Nanobody variants against Peptidase C26

The target is Peptidase C26 from the TACK group: MKLFRHVFNTSLHVLLGDKLVLIGVTSYYNWAEGLIQLRDRYLRKILNEGASVLIIPPFFSDEIADSLDGLVLSGGDDVDPRFYGELPRDVGSIEPIRDETEIKLIREFRRRDKPVMGICRGAQVINVSMGGTLIQDIKTEVSGAIKHWWSRRESEVPYWHPTHRVRIDRDSMLFNIIGNEVIWVNSFHHQAIKRVGSGLKAVAWSDDGIIEAVEAEKGFLLGIQWHPEGMEDEPSRRIFKSFVEACKK

The starting nanobody, numbered sequentially along its chain: QVQLQESGGGLVQPGGSLRLSCAASGFPFSYFNMYWVRQAPEKGLEWVSTIGVGGGSTYYKESVKGRFTVSRDNAKNTLYLQMNSLKPEDAAQYYCATDTTGTGEDDANYRGQGTQVTVSS

Co-folded model of the target and the binder:
């Protein structure tokens, strides 16, 4: 594969004071096909805010954090409960190599004070990387829970369709980003954050008390349980804009 | 190469029992949700049962609850379906399946060749 460089455009941005921002996005592995895959919406949301993207395969690389300005953890399979000290009770498919890679990447980006954002599964991996735990299955473990998992087999809800509201802590970075205390979000998860990891705080909840967002007390480390990459609303645009702006610093 | 090989189908009388097996290879079986799906003639695929990675989380289509039991042996890379009190409407080609995409969308997109269950009155 031929690596193409935009040498002219990169040089022009440097000369004019604009900095090229390069954001890594984690991806998933298809065992049947031997493919590294990623839904294009993750990339499009970042590109729309004027940053460049690099797809990170589910392989470890200690040095990649030096070359990137920020990290986005995409959605995917369940997190292996052994990473939070539990046996599998109610988990679906897992990808432990991806889990291990992403935990290492989060730690490397945090050591460098570089922004990290996790989406759906990615929020859960952030929590686990900080010593937290997960509810392995909301439906069986949380009495009175609303429906958080919408599938083609059980219901046909468009990926962009908001199915429940979340309440956002007014004192949070997330509130400063979104500007509303209550928003309506899509929902495509059966797991959730249980015990919040060290240095994180829960900042958004659905009506049943499920944690829908966590953030670090210092720096830009944000986990969002819904899928803003699949939505075309103002809160989603502000989330990606704020993340990209944080990567410029 | 990912392979799923079902066996154990056959002809039974109404009220009879069968035990289906699915031998898996070419992927880390213990990391994956496993499914049983079935297809009767001129009908679409129908979800029957799901079993989670640890084997304790089991889910069933309402019409088979209490009659069918899904289980797995991760050491043998094998999925099972114990079918009791079989009815004529249970007659179908039964497939072992999994979602190999890594997307988390729970799409039983990869299936074996299937095994035929026939219930004669």
């Amino acid at each position: 594969m031929k690596l193409f460089r935009h040498v002219f455009n990169t040089s022009l941005h440097v000369l004019l004071g604009d900095k090229l921002v390069l954001i890594g996005v984690t991806s998933y592995y298809n065992w049947a096909e031997g493919l590294i895959q990623l839904r294009d919406r993750y990339l499009r949301k970042i590109l729309n805010e004027g940053a460049s993207v690099l797809i990170i395969p589910p392989f470890f690389s200690d040095e990649i954090a030096d070359s990137l300005d920020g990290l986005v953890l995409s959605g995917g399979d369940d997190v292996d409960p052994r990473f939070y000290g539990e046996l599998p009770r109610d988990v679906g498919s897992i990808e432990p190599i991806r889990d291990e890679t992403e935990i290492k990447l989060i730690r490397e980006f945090r050591r460098r004070d570089k922004p990290v954002m996790g989406i759906c599964r990615g929020a859960q991996v952030i929590n686990v990387s900080m010593g937290g735990t997960l509810i392995q299955d909301i439906k069986t473990e949380v009495s009175g829970a609303i429906k958080h998992w919408w599938s083609r087999r059980e219901s046909e809800v468009p990926y962009w369709h908001p199915t429940h509201r979340v309440r956002i802590d007014r004192d949070s970075m997330l509130f400063n980003i979104i500007g509303n205390e209550v928003i309506w979000v899509n929902s495509f998860h059966h797991q959730a954050i249980k015990r919040v990891g060290s240095g994180l705080k829960a900042v958004a909840w659905s009506d049943d008390g499920i944690i829908e967002a966590v953030e670090a007390e210092k720096g830009f480390l944000l986990g969002i349980q819904w899928h803003p990459e699949g939505m075309e609303d103002e809160p989603s645009r502000r989330i990606f804009k704020s993340f990209v702006e944080a990567c410029k610093k | 190469q990912v392979q799923l090989q079902e066996s154990g189908g056959g002809l039974v009388q109404p009220g009879g029992s069968l035990r289906l097996s699915c031998a898996a290879s070419g992927f880390p079986f213990s990391y994956f949700n496993m499914y049983w799906v079935r297809q009767a003639p001129e009908k679409g695929l129908e979800w029957v049962s799901t079993i989670g990675v640890g084997g304790g989380s089991t889910y069933y289509k309402e019409s088979v609850k209490g009659r069918f039991t899904v289980s797995r042996d991760n050491a043998k890379n094998t999925l099972y379906l114990q079918m009791n009190s079989l009815k004529p409407e249970d007659a179908a080609q039964y497939y072992c399946a999994t979602d190999t995409t890594g997307t988390g969308e729970d799409d039983a997109n990869y299936r074996g060749q299937g095994t035929q269950v026939t219930v004669s009155s």

All structures and effects on binding described here are computed predictions, not laboratory measurements.

What does Gly56Leu do in the binder's CDR2, where the glycine only grazes the target's Arg89? Result: it is predicted to weaken binding relative to the starting design, which remains the reference. The variant has no reliable pose, so crowding by leucine and loss of glycine's flexibility are only possible explanations.

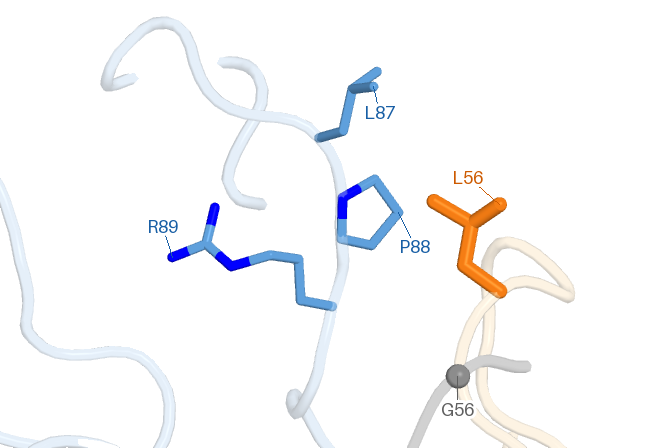
Gly56Leu, with the old residue in gray, the new one in orange, and target Leu87, Pro88 and Arg89 in blue. Dashes in these pictures mark polar contacts in a single prediction; the text goes by what most predictions agree on, which may be fewer bonds.

How does Asn33Asp fare in CDR1, where the asparagine rests against target Gly92 and hydrogen bonds through its backbone to Ser93? Result: it is predicted to be tolerated, with no real gain, and is not kept. Aspartate retains both contacts and adds a hydrogen bond to the Ser93 backbone, while binder Asp106 gains packing with target Trp149 and a salt bridge to Arg153. Extra contacts need not make a better design.

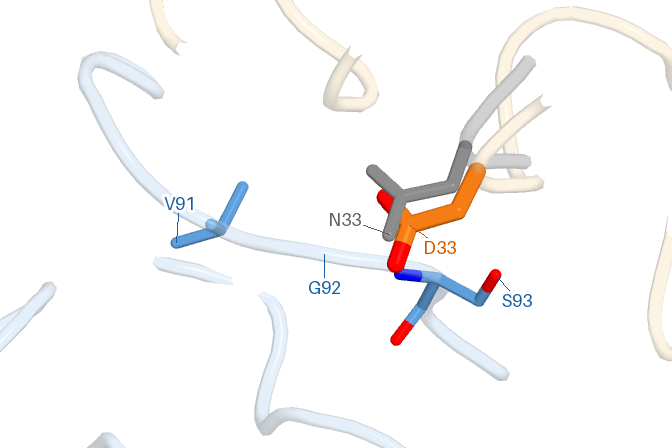
Asn33Asp beside target Val91, Gly92 and Ser93.

What follows from Gly104Ser in CDR3, where the glycine backbone hydrogen bonds to target Asp77? Result: the mutation is expected to hurt badly, and no dependable pose emerges. Glycine can adopt backbone angles that other residues find costly, and this loop may need them.

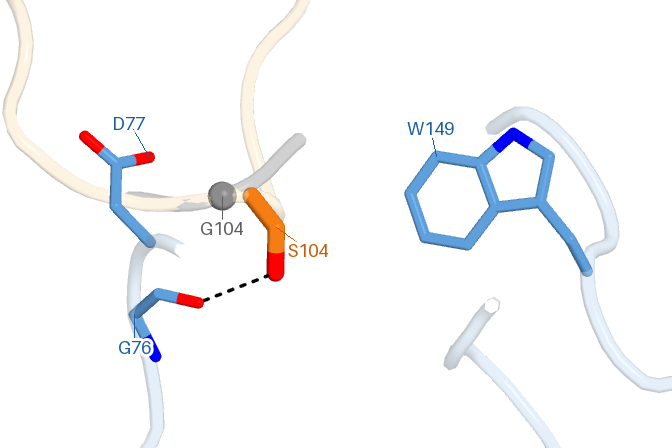
Gly104Ser with target Gly76, Asp77 and Trp149.

What about Asn33Leu, which puts a hydrophobic residue where the binder meets target Gly92 and Ser93? Result: predicted binding is essentially unchanged, and the reference keeps asparagine. Leucine preserves the packing and the hydrogen bond, probably because a bond made by the backbone asks little of the side chain.

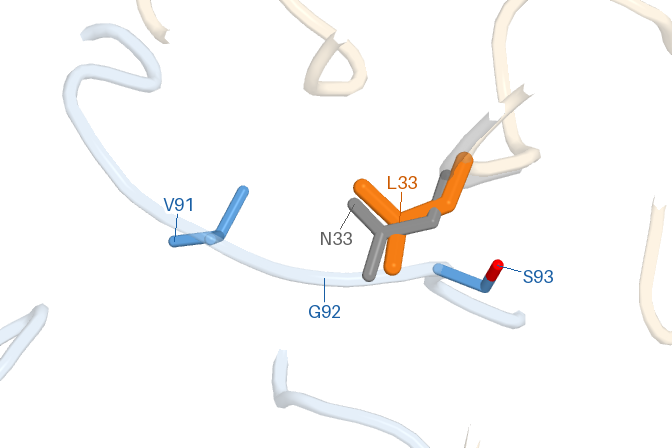
Asn33Leu beside target Val91, Gly92 and Ser93.

How does the binder respond to Thr103Trp, at a CDR3 threonine that lies against target Tyr28? Result: the change is predicted to be severely damaging. The variant cannot be placed with confidence, and tryptophan may be a poor match for a site that holds a small, polar residue.

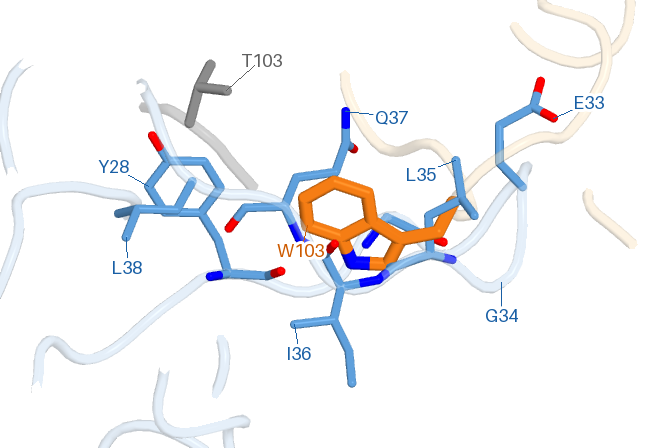
Thr103Trp laid onto the reference pose, among target residues including Tyr28, Asn30 and Gln37.

What is the effect of Ser57Lys in CDR2, where serine touches target Asp90 and hydrogen bonds to both that residue and the Arg89 backbone? Result: it is predicted to weaken binding greatly, leaving no trustworthy pose. A lysine near an aspartate looks attractive, but its long chain probably cannot reproduce the close fit of serine's hydroxyl.

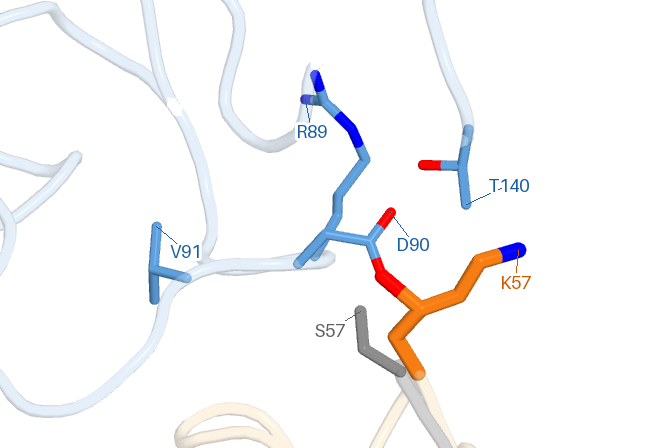
Ser57Lys with target Arg89, Asp90, Val91 and Thr140.

What happens with Phe32Val, at a CDR1 phenylalanine that leans on target Trp31? Result: the modelled interface deteriorates sharply. The new contacts are uncertain, but valine may be too short to replace the ring, either against the tryptophan or in supporting the binder's own loop.

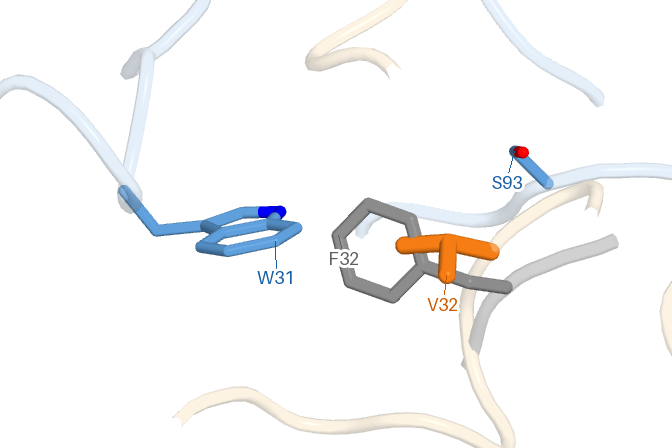
Phe32Val near target Trp31 and Ser93.

And Phe27Leu, at a CDR1 phenylalanine that only brushes the target's Trp31? Result: it is predicted to be tolerated, and the reference stays as it is. Leucine makes the same glancing contact, which suggests that an aromatic ring matters little here.

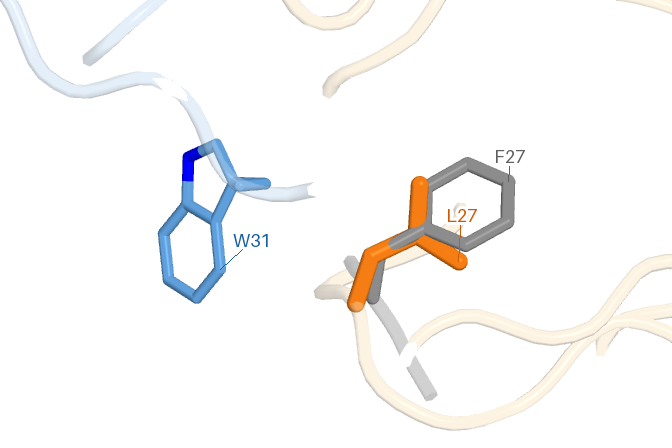
Phe27Leu near target Trp31.

How does Thr103Val affect the binder, given the threonine's contact with target Tyr28? Result: it is expected to hurt a great deal, and again the pose is unresolved. Valine is nearly the same shape as threonine, with a methyl in place of the hydroxyl, so bulk alone cannot explain both this variant and the tryptophan one. The hydroxyl may matter, perhaps in shaping CDR3, although it shows no hydrogen bond to the target.

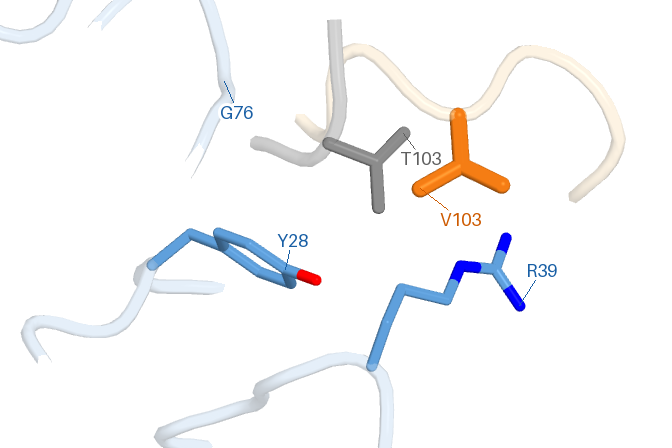
Thr103Val laid onto the reference pose, with target Tyr28, Arg39 and Gly76.

What does Thr100Tyr do in CDR3, where threonine sits against target Ala32 and shares a backbone-to-backbone hydrogen bond with Trp31? Result: it is predicted to be highly damaging, with no convincing placement on the target. Two backbones this close plausibly leave too little room for a tyrosine ring.

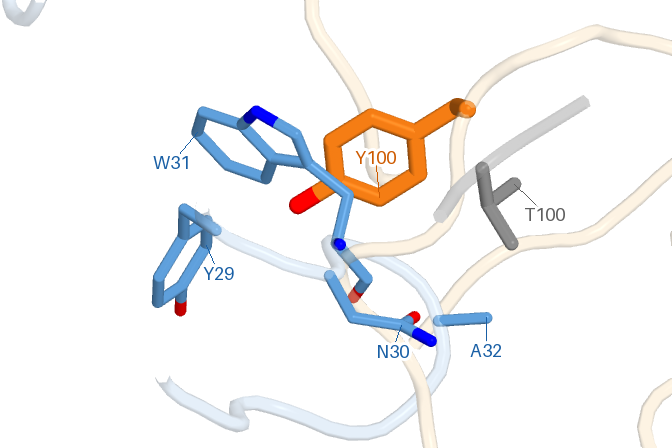
Thr100Tyr laid onto the reference pose, with target Tyr29, Asn30, Trp31 and Ala32.

What if Asn33Lys puts a positive charge where the binder's asparagine contacts target Gly92 and Ser93? Result: it is predicted to strengthen binding, and this variant becomes the reference. Lysine shows the same packing and backbone hydrogen bond, so the contacts do not explain the gain. Attraction to the target's Asp90 is conceivable, but aspartate at position 33 carries no apparent penalty, which argues against a simple charge effect.

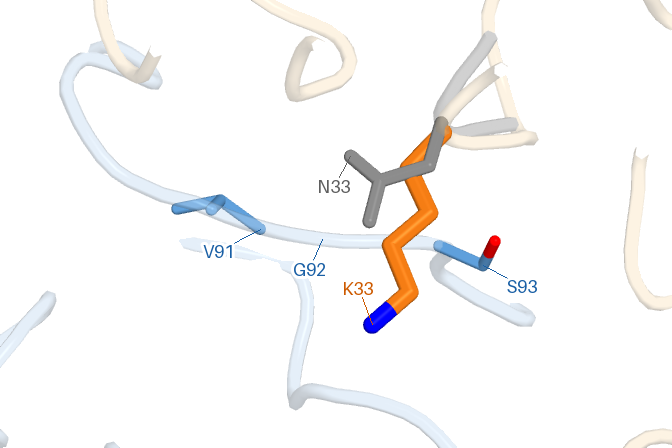
Asn33Lys beside target Val91, Gly92 and Ser93.

What comes of Ala108Leu, at a CDR3 alanine with no consistent target contact? Result: the modelled interface improves, and Leu108 joins Lys33 in the reference. Leucine lies against target Arg153, and arginine's hydrocarbon stem may offer it a useful nonpolar surface. The gain comes even though binder Phe32 loses its packing with target Trp31, and binder Thr100 its backbone hydrogen bond to the same residue.

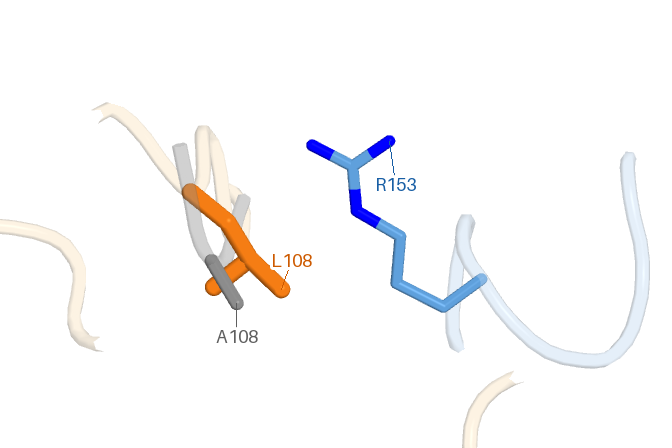
Ala108Leu with target Arg153.

How does Gly52Val fare in CDR2, where glycine only skims target Val91 and Gly92? Result: it is predicted to be advantageous and is carried forward. Valine settles against target Asp90, binder Val2 and Phe32 pick up packing with target Trp31, and binder Ser57 gains a hydrogen bond to the target's Arg89 backbone. Meanwhile binder Trp47 loses contact with target Glu154, and binder Tyr59 with target Asp137 and Lys139. Such scattered changes suggest that valine fills a gap and shifts how the nanobody sits.

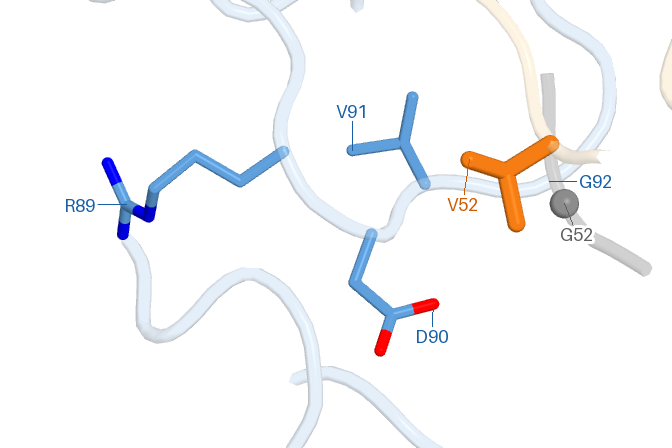
Gly52Val with target Arg89, Asp90, Val91 and Gly92.

What about Asp107Glu, which lengthens a CDR3 side chain that has no lasting contact with the target? Result: predicted binding stays about level, and the mutation is not kept. Glutamate reaches target Arg39 to form a salt bridge, while binder Tyr59 loses its packing against target Asp90. The two effects may offset each other.

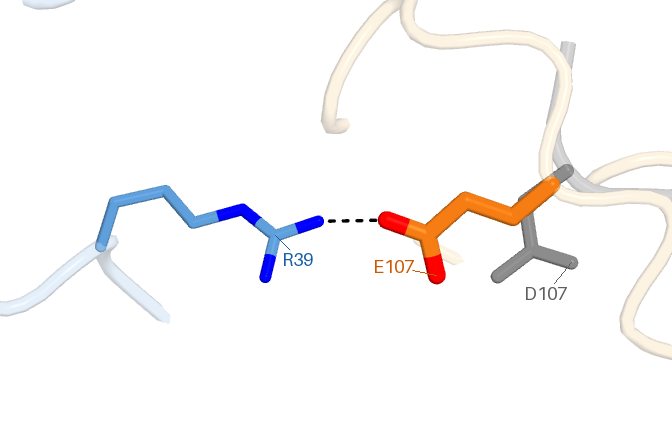
Asp107Glu with target Arg39.

What happens when Val52Ser replaces the binder valine resting on target Asp90? Result: the modelled interface deteriorates greatly, so valine stays. Serine still touches Asp90 and hydrogen bonds to the target's Arg89 backbone, and binder Ser57 gains a hydrogen bond to Asp90. However, binder Tyr59 loses both its hydrogen bond and its packing with Asp90, and binder Glu105 parts from target Arg152. Since valine outperforms both glycine and serine, its branched, nonpolar bulk probably supports the surrounding contacts.

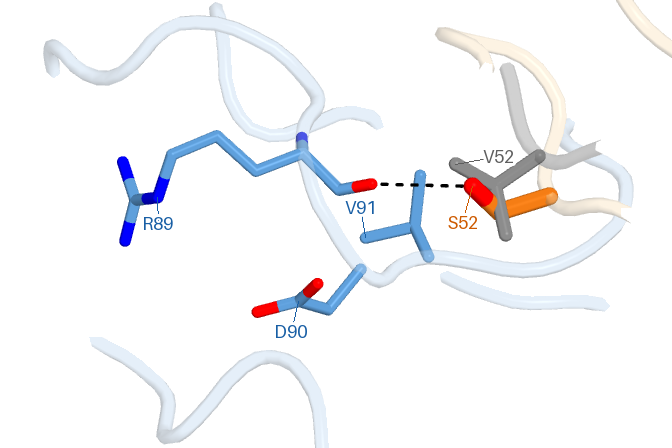
Val52Ser with target Arg89, Asp90 and Val91.

What does Thr100Pro do, now that the binder's threonine touches target Ala32 and hydrogen bonds to Asn30 and the backbones of Trp31 and Ala32? Result: it is predicted to be tolerated, without displacing the reference. Proline keeps the Trp31 backbone bond and the Ala32 packing but gives up the other hydrogen bonds. Binder Phe32 gains contact with target Ser93, and binder Thr101 with target Asn30. Set beside the tyrosine variant, this suggests that compactness matters more here than a hydroxyl.

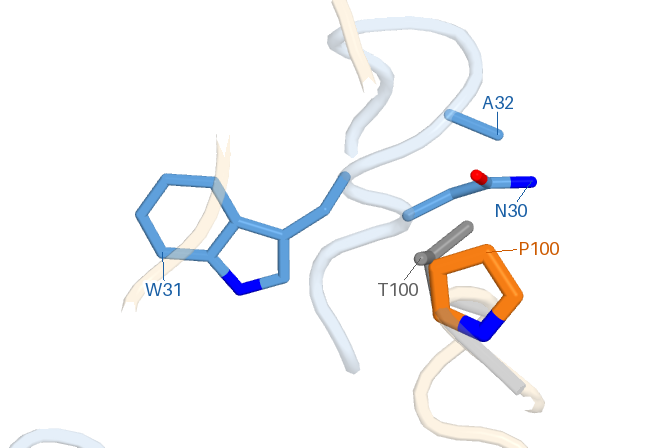
Thr100Pro with target Asn30, Trp31 and Ala32.

How does Asp106Gln fare in CDR3, where aspartate lies against target Trp149 and hydrogen bonds through its backbone to Arg153? Result: it is expected to hurt, and the reference keeps aspartate. Glutamine holds the Trp149 contact but loses the hydrogen bond, while binder Asp107 forms a salt bridge with target Arg153. The loop may rearrange in a way that the new bridge does not repay.

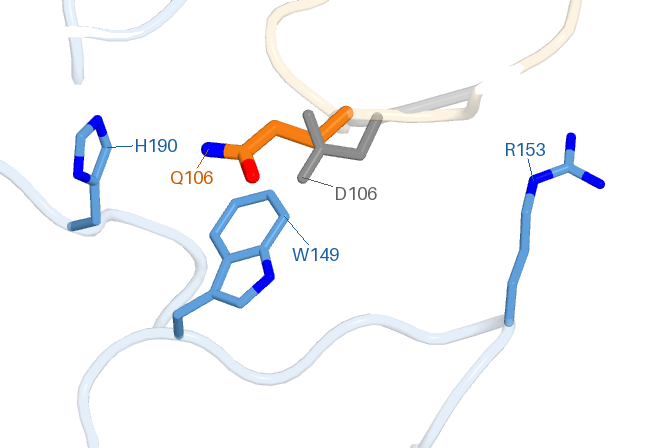
Asp106Gln with target Trp149, Arg153 and His190.

The best design overall carries Asn33Lys, Gly52Val and Ala108Leu, and is predicted to bind far better than the start, with a confidently modelled interface: QVQLQESGGGLVQPGGSLRLSCAASGFPFSYFKMYWVRQAPEKGLEWVSTIVVGGGSTYYKESVKGRFTVSRDNAKNTLYLQMNSLKPEDAAQYYCATDTTGTGEDDLNYRGQGTQVTVSS

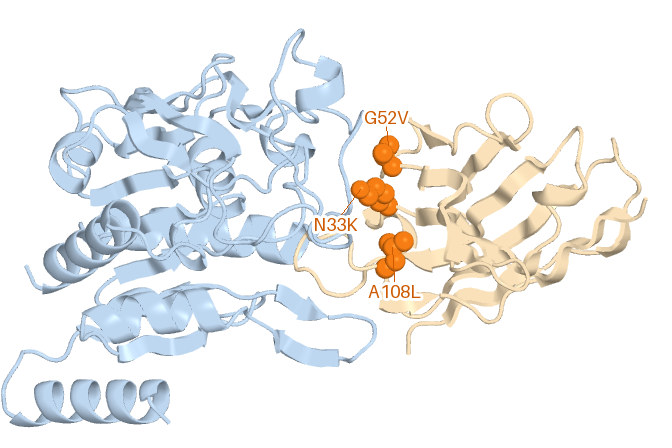
The whole final complex, with the target in pale blue, the binder in pale orange and the side chains that differ from the start as orange spheres.

The predictions favor a binder that covers three parts of this target. Around the target's Trp31 and Ala32, binder Val2, Phe27, Pro28, Phe32, Thr100 and Tyr110 supply packing. The preference there is for an aromatic ring at 32 and a compact residue at 100, while 27 also accepts leucine.

Along the target loop from Arg89 to Ile94, binder Tyr31, Lys33 and Val53 make hydrogen bonds through their backbones, and Tyr59 engages target Asp90. This stretch favors lysine at binder position 33, valine at 52, glycine at 56 and the short, polar serine at 57.

The rest of CDR3 spans the target's Tyr28, Arg39, Asp77, Trp149 and Arg153, with binder Glu105 forming a salt bridge to Arg39. Here the predictions favor threonine at 103, glycine at 104, aspartate at 106 and a hydrophobic leucine at 108. Across the binder, they argue against enlarging Gly56 or Gly104, putting long or bulky residues at 57 or 100, removing the hydroxyl at 103, and trading nonpolar bulk at 52 for an extra hydrogen bond.